User: An isoleucine in the middle of a strand, followed directly by an arginine and a glutamine, catches my eye on UPF0237 protein J5839_00910 from Methanosarcinaceae. A nanobody is modelled against that strand. Here are the two chains, each numbered sequentially from its first residue.
Target: MMADRFVITVIGVDTVGIVAGVTRIMADYRVNIVDIRQTLMDDIFTMLMIGEVVSESFVLADFQKAMDEKGKEFNVEIRVQHENVFRQMHRI
Starting nanobody: QVQLVESGGGSVQAGGSLRLSCAASGNVGLLLMKGWFRQAPGKEREGVAALDLVLDRTYYADSVKGRFTVSLDNAKNTVYLQMNSLKPEDTALYYCAASRNYSRGKLLDPDEYSYWGQGTQVTVSA

Backbone model:
Amino acid sequence: MMADRFVITVIGVDTVGIVAGVTRIMADYRVNIVDIRQTLMDDIFTMLMIGEVVSESFVLADFQKAMDEKGKEFNVEIRVQHENVFRQMHRI
Amino acid sequence: QVQLVESGGGSVQAGGSLRLSCAASGNVGLLLMKGWFRQAPGKEREGVAALDLVLDRTYYADSVKGRFTVSLDNAKNTVYLQMNSLKPEDTALYYCAASRNYSRGKLLDPDEYSYWGQGTQVTVSA
Repeated sequence: MMADRFVITVIGVDTVGIVAGVTRIMADYRVNIVDIRQTLMDDIFTMLMIGEVVSESFVLADFQKAMDEKGKEFNVEIRVQHENVFRQMHRI
Repeated sequence: QVQLVESGGGSVQAGGSLRLSCAASGNVGLLLMKGWFRQAPGKEREGVAALDLVLDRTYYADSVKGRFTVSLDNAKNTVYLQMNSLKPEDTALYYCAASRNYSRGKLLDPDEYSYWGQGTQVTVSA
């Protein structure tokens, strides 16, 4: 079974619980967690996650909407991009 | 910052038991992996046991599986390593480690860990 991979980025001021909130949405949408990298510089928080989807029933638009709503709750920016698109954008 | 302090090391005869403790302090709320590593003289540091805090799972090196148990007391921010049926080959300096990063399948890889204790010596005599 081929799996699609997505890059999830979170940027904002450090907020307790954002990792748990994001990983809960990933579980709800059956996105497997592959990798998480976190950087905290003073109160500036960044997180990069790799998620893996194997289900044909996955709908990116719904997943992104859930992440946008979570971002508003924590006052952070959450972006979801397919791994191939993410890699091509950074090679140019 | 996160500080890790190990305790509970010592000398014991083969077949004996020891319990190591690792007290964590500082900004511990972002930790996603915690683990125990060991290094014998002249050897590379190797993973022994780890806690996956994303999936709530434990992992063990094959050499200690069934003999060692890793556990966590969240209230005390303390990780334990219960070591039973100790062998002379278990003799090493044992380190506690933690990471704000997570990589599936790499919980026993020391390169994935950012915070390290100073180590506690375990010596198992024949």
What holds them together, and what happens in the first step, p.Leu32Met/p.Tyr102Asp?

Model: The isoleucine is the target's Ile36, on a strand running through Ile33, Val34, Asp35, Arg37 and Gln38. The binder's CDR3 lies along it: Tyr102 packs against Ile33 and Ile36, Arg104 pairs with Glu52, Glu112 pairs with Arg37, and Asn101 and Ser103 add hydrogen bonds. Leu32, in CDR1, also covers Ile36. The structures are modelled, and each gain, loss or neutral result below is likewise a computed estimate, not a measurement.

This first double replacement underperforms in silico by a wide margin, so the start remains the working design. Leu32 and Tyr102 both rest on Ile36, and neither new side chain is placed reliably. A charged aspartate probably suits that greasy surface poorly, but the step can't separate its effect from methionine's.

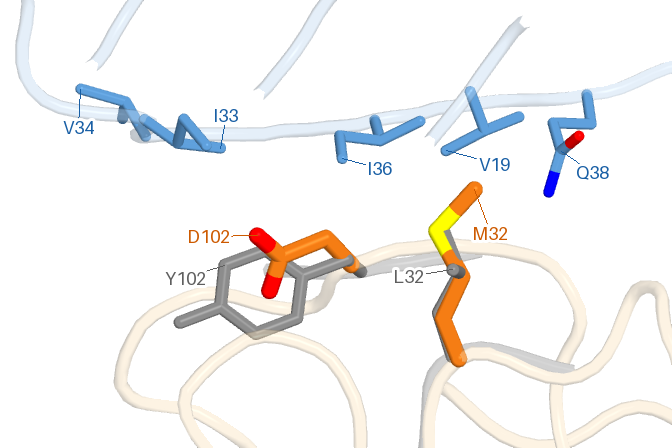
Binder replacements p.Leu32Met and p.Tyr102Asp laid onto the earlier pose, near target Ile33, Ile36 and Gln38, with the old side chains gray, the new ones orange and the target's residues blue. Throughout, dashed lines are the polar contacts of just the one model drawn; some don't hold up in repeat predictions, and the text doesn't count them.

User: What if position 32 becomes aromatic instead, with p.Leu32Phe alone?

Model: The predicted effect is neutral, and the working design stays as it is. Phe32 still covers Ile36 and also reaches Val19 on a target helix. Nearby, the binder's Leu30 gains contact with Val19 and Ala20 but loses its backbone hydrogen bond to Gln38. That mixed exchange may be why the larger ring brings no net benefit.

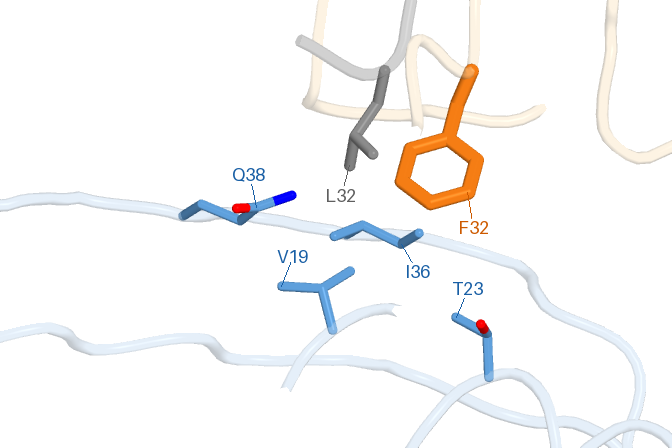
Binder replacement p.Leu32Phe beside target Val19, Thr23, Ile36 and Gln38.

User: And a still larger ring, p.Leu32Trp?

Model: It neither outperforms nor underperforms the working design in silico, so leucine stays. Trp32 touches Val19 and Ile36, much as phenylalanine does, and Leu30 also moves onto Val19. The site seems to accept a bulky, mostly nonpolar ring, yet the extra contacts don't translate into a predicted gain.

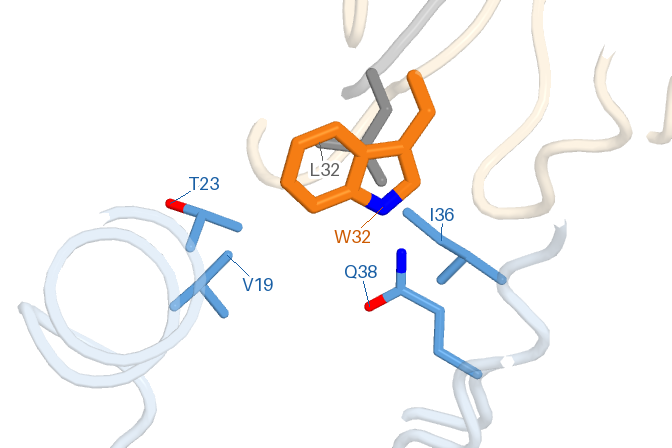
Binder replacement p.Leu32Trp beside target Val19, Thr23, Ile36 and Gln38.

User: Now CDR3. Asn101 packs on Arg37 and its side chain hydrogen-bonds to the backbone of Gln38, while Ser103 hydrogen-bonds to Asp35. What does p.Asn101Gly/p.Ser103Gly do?

Model: It is predicted to destabilize the complex severely, and it is not kept. Glycine has no side chain to make either set of contacts, and the model finds no dependable placement for the new residues. Losing those polar groups is a likely cause, though the pair doesn't show which one matters more.

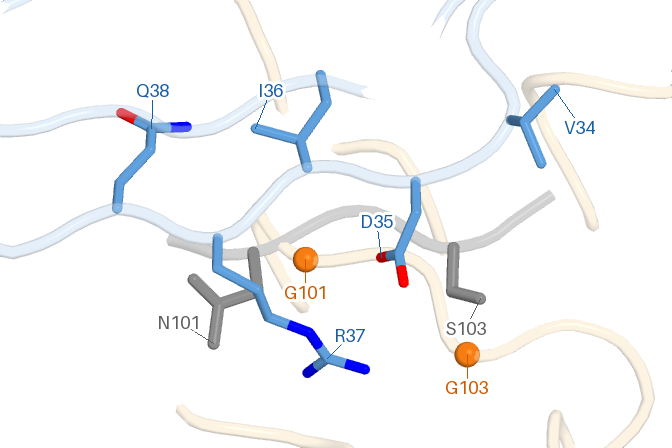
Binder replacements p.Asn101Gly and p.Ser103Gly beside target Asp35, Arg37 and Gln38.

User: Tyr102 sits over Ile33 and Ile36. What about p.Tyr102Trp?

Model: This one outperforms in silico, a clear gain, and becomes the working design. Trp102 keeps the backbone pairing with Ile36 and the packing on Ile33 and Ile36, and adds Val34. In CDR2, Val54 now touches Ile36 too. The larger aromatic surface probably suits this row of nonpolar side chains.

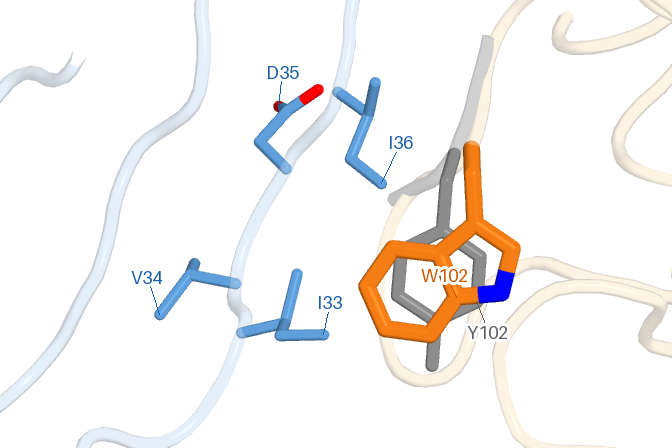
Binder replacement p.Tyr102Trp beside target Ile33, Val34 and Ile36.

User: With Trp102 in place, what follows from p.Leu30Ile/p.Arg104Gly, in CDR1 and CDR3?

Model: A large predicted loss follows, and the working design is unchanged. Ile30 keeps its backbone hydrogen bond to Gln38 but gives up packing on Leu40. Gly104 loses much more: the salt bridge with Glu52, the backbone bond to Val34 and nearly all contact with Val34 itself. The missing positive charge is a plausible cause, but the two replacements arrive together.

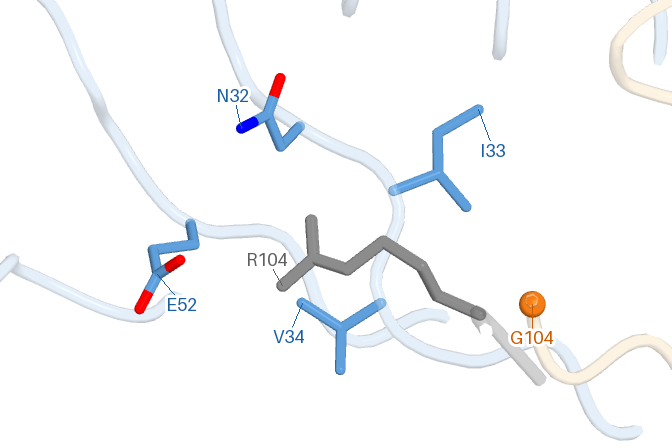
Binder replacement p.Arg104Gly beside target Asn32, Ile33, Val34 and Glu52.

User: Can p.Ser103Gly be judged by itself now?

Model: Yes, and alone it underperforms by a wide margin, so Ser103 stays. In this working design the serine makes only light contact with Val34, Asp35 and Arg37, and Gly103 has no reliable placement. So small a contact doesn't really explain so large a predicted loss.

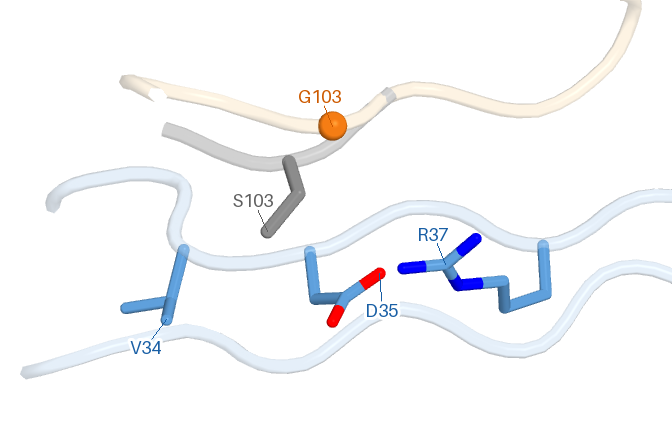
Binder replacement p.Ser103Gly laid onto the earlier pose, near target Val34, Asp35 and Arg37.

User: And its neighbour, with p.Asn101Thr?

Model: The complex is predicted to be strongly destabilized, so asparagine is retained. Thr101 still packs on Arg37, but the side-chain hydrogen bond to the backbone of Gln38 disappears. Since the packing survives, that lost bond is the likelier reason; threonine is polar, but shorter than asparagine.

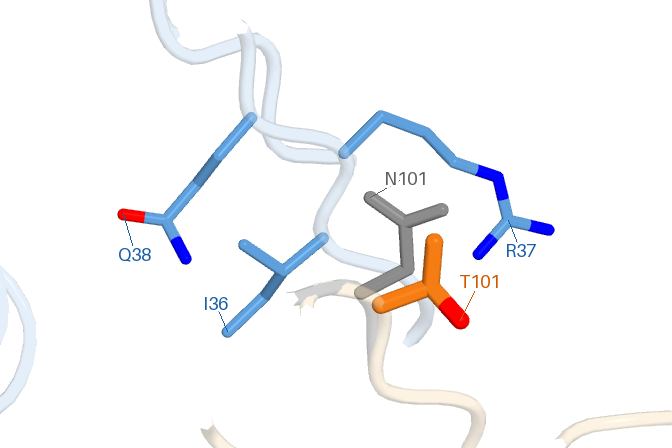
Binder replacement p.Asn101Thr beside target Ile36, Arg37 and Gln38.

User: Arg100, also in CDR3, uses its backbone to hydrogen-bond Gln38. Does p.Arg100Lys, which keeps the positive charge, change much?

Model: It does: a large predicted loss, and the replacement is dropped. Lys100 has no trustworthy placement against Gln38. The contacts don't say why, because the listed bond comes from the backbone, which both residues have.

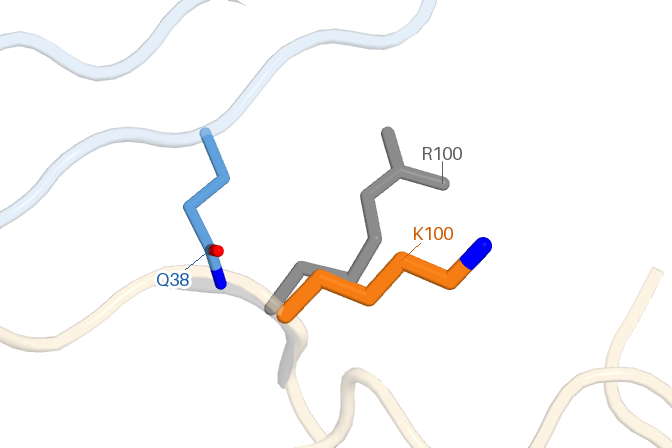
Binder replacement p.Arg100Lys laid onto the earlier pose, near target Gln38.

User: Next is another charge-preserving swap, joined to a loss of bulk: p.Leu32Gly/p.Arg104Lys.

Model: The pair underperforms in silico by a wide margin, and the working design holds. Gly32 can't cover Ile36 as leucine does, and Lys104 isn't placed dependably near Glu52 or Val34. Lost nonpolar surface at position 32 may contribute. Whether lysine could serve at 104 on its own stays open.

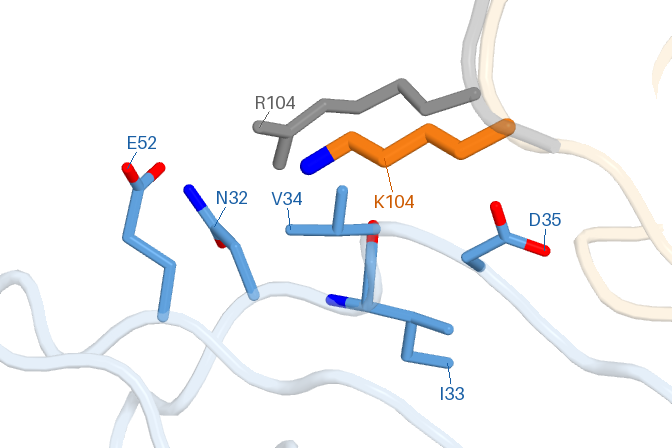
Binder replacement p.Arg104Lys laid onto the earlier pose, near target Ile33, Val34 and Glu52.

User: Gly29 in CDR1 and Asp56 in CDR2 have no steady contact with the target. What does p.Gly29His/p.Asp56Gly do?

Model: It is predicted to stabilize the complex, a clear gain, and both replacements join Trp102 in the working design. His29 hydrogen-bonds to Asp14 and packs on Val16, in a target loop that residue 29 didn't steadily touch before. Gly56 still makes no steady contact. The new histidine contacts are the likelier source of the gain, but the two changes aren't tested apart.

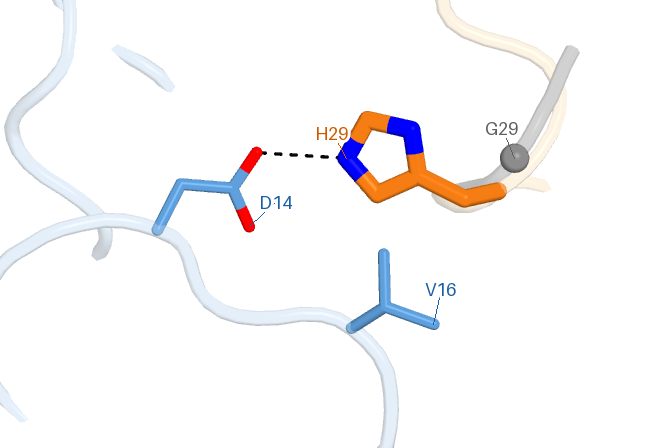
Binder replacement p.Gly29His beside target Asp14 and Val16.

User: What about returning to tyrosine while reversing a charge, with p.Trp102Tyr/p.Glu112Lys?

Model: That brings a large predicted loss, and neither is kept. Tyr102 gives up the contact with Val34 while holding Ile33, Ile36 and the backbone pairing. Lys112 replaces a salt bridge to Arg37 with two positive charges close together. That repulsion probably hurts, though the smaller ring may share the blame.

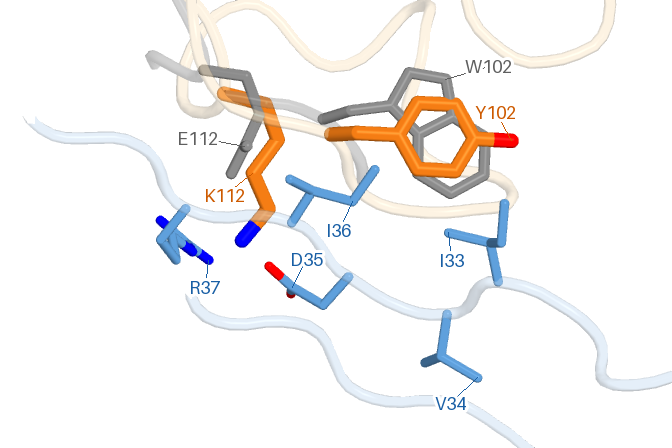
Binder replacements p.Trp102Tyr and p.Glu112Lys beside target Val34, Ile36 and Arg37.

User: Position 32 accepts large rings. Does it accept a more polar one, p.Leu32His?

Model: No, the predicted loss is large, and leucine stays. His32 has no dependable placement over Ile36. Phenylalanine and tryptophan keep that contact, so histidine's polarity, rather than its being a ring, is the likelier problem.

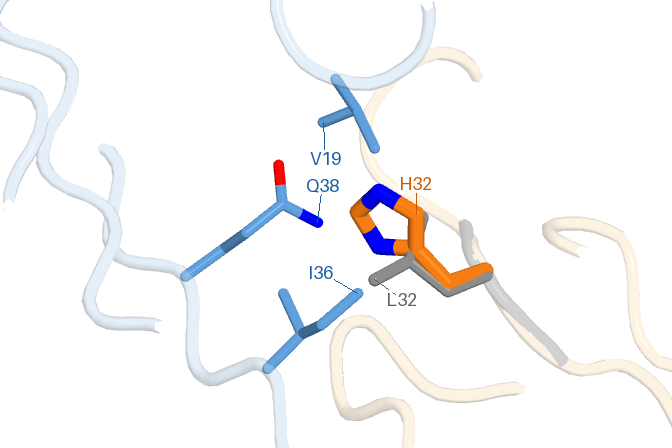
Binder replacement p.Leu32His laid onto the earlier pose, near target Val19, Ile36 and Gln38.

User: Then p.Val54Asp/p.Arg104Phe, which puts a charge in CDR2 and removes one from CDR3?

Model: The complex is predicted to be strongly destabilized, and the working design stands. Val54 packs on Ile36, where a charged aspartate is a poor match; Arg104 pairs with Glu52, which an uncharged phenylalanine can't do. Neither newcomer is placed reliably, and their separate shares are unknown.

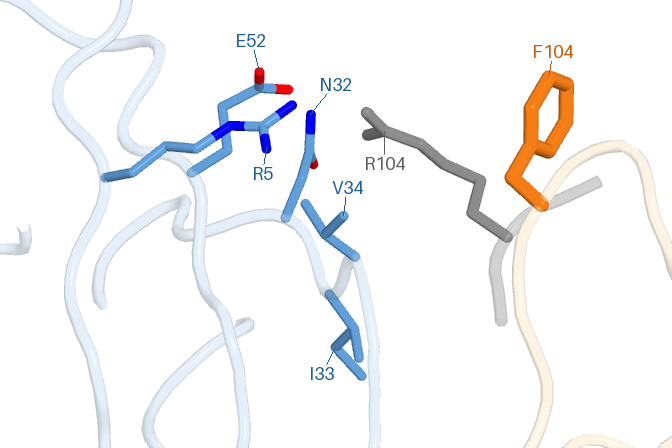
Binder replacement p.Arg104Phe laid onto the earlier pose, near target Arg5, Val34 and Glu52.

User: Lysine fails at 100. What about something nonpolar there, in p.Arg100Ile/p.Glu112Tyr?

Model: This pair outperforms in silico, a clear gain, and both replacements enter the working design. Ile100 keeps the backbone bond to Gln38 and packs on that residue, in place of arginine's side-chain bond to its backbone. Tyr112 trades the salt bridge with Arg37 for a light touch. The contacts alone don't explain the gain, nor which change supplies it.

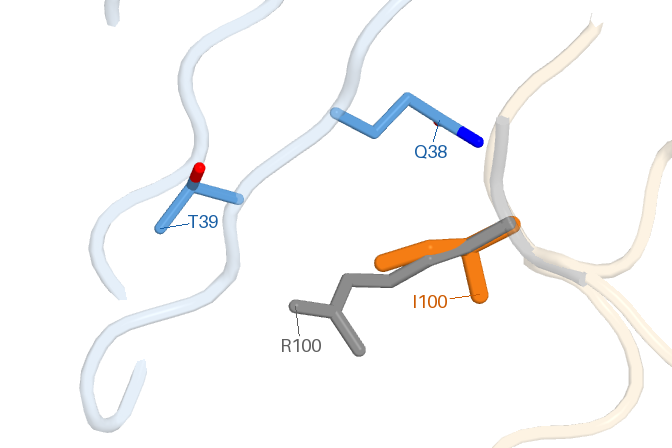
Binder replacement p.Arg100Ile beside target Gln38 and Thr39.

User: And p.Ile100His/p.Ser103Asn, two more polar choices?

Model: They underperform the working design, a plain loss rather than a large one, and are not kept. His100 swaps packing on Gln38 for a side-chain bond to its backbone. Asn103 keeps a hydrogen bond to Asp35 and packs on it, but loses the one to Arg37. That lost bond may matter, though the two effects can't be separated.

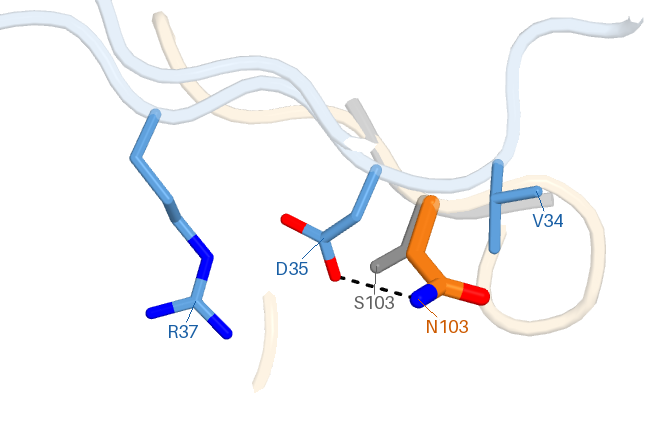
Binder replacement p.Ser103Asn beside target Val34, Asp35 and Arg37.

User: Which design comes out on top overall, then?

Model: The one carrying p.Gly29His/p.Asp56Gly/p.Arg100Ile/p.Tyr102Trp/p.Glu112Tyr, with a large predicted gain over the start.
Final nanobody: QVQLVESGGGSVQAGGSLRLSCAASGNVHLLLMKGWFRQAPGKEREGVAALDLVLGRTYYADSVKGRFTVSLDNAKNTVYLQMNSLKPEDTALYYCAASINWSRGKLLDPDYYSYWGQGTQVTVSA

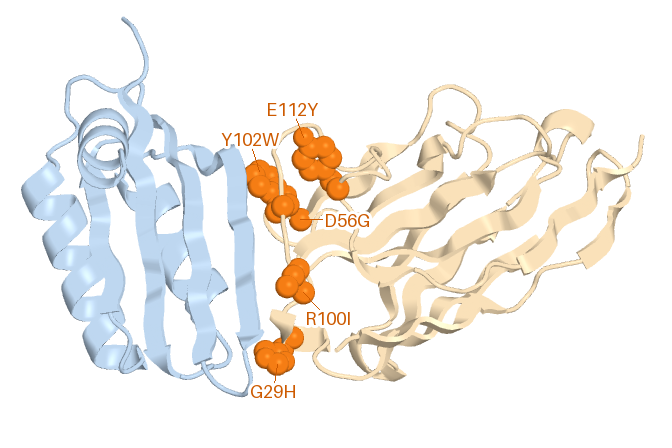
The whole final complex, with the target in pale blue, the binder in pale orange and the side chains that differ from the start as orange spheres.

User: So what does this target want from a binder?

Model: The predictions favor a nonpolar core over Ile36, with polar contacts around it. At 102, they favor a broad aromatic, tryptophan over tyrosine. At 32, leucine, phenylalanine and tryptophan perform alike, while histidine fails alone; glycine and methionine fail only in combinations. Val54 also covers Ile36, and aspartate there looks risky, though it is tested only alongside a change at 104.

Along the strand, keep Asn101, whose side chain bonds to the backbone of Gln38, and Ser103, where glycine alone is costly. Keep Arg104 facing Glu52: every step that replaces it loses heavily, but always with a second change. At 100, isoleucine looks favorable and lysine doesn't, for reasons the contacts leave unclear. At 112, avoid a positive charge beside Arg37; tyrosine is acceptable in the company of Ile100. At 29, histidine offers a promising reach to Asp14 and Val16, with its share of the gain still unproven. Whether any of these designs really binds remains unknown.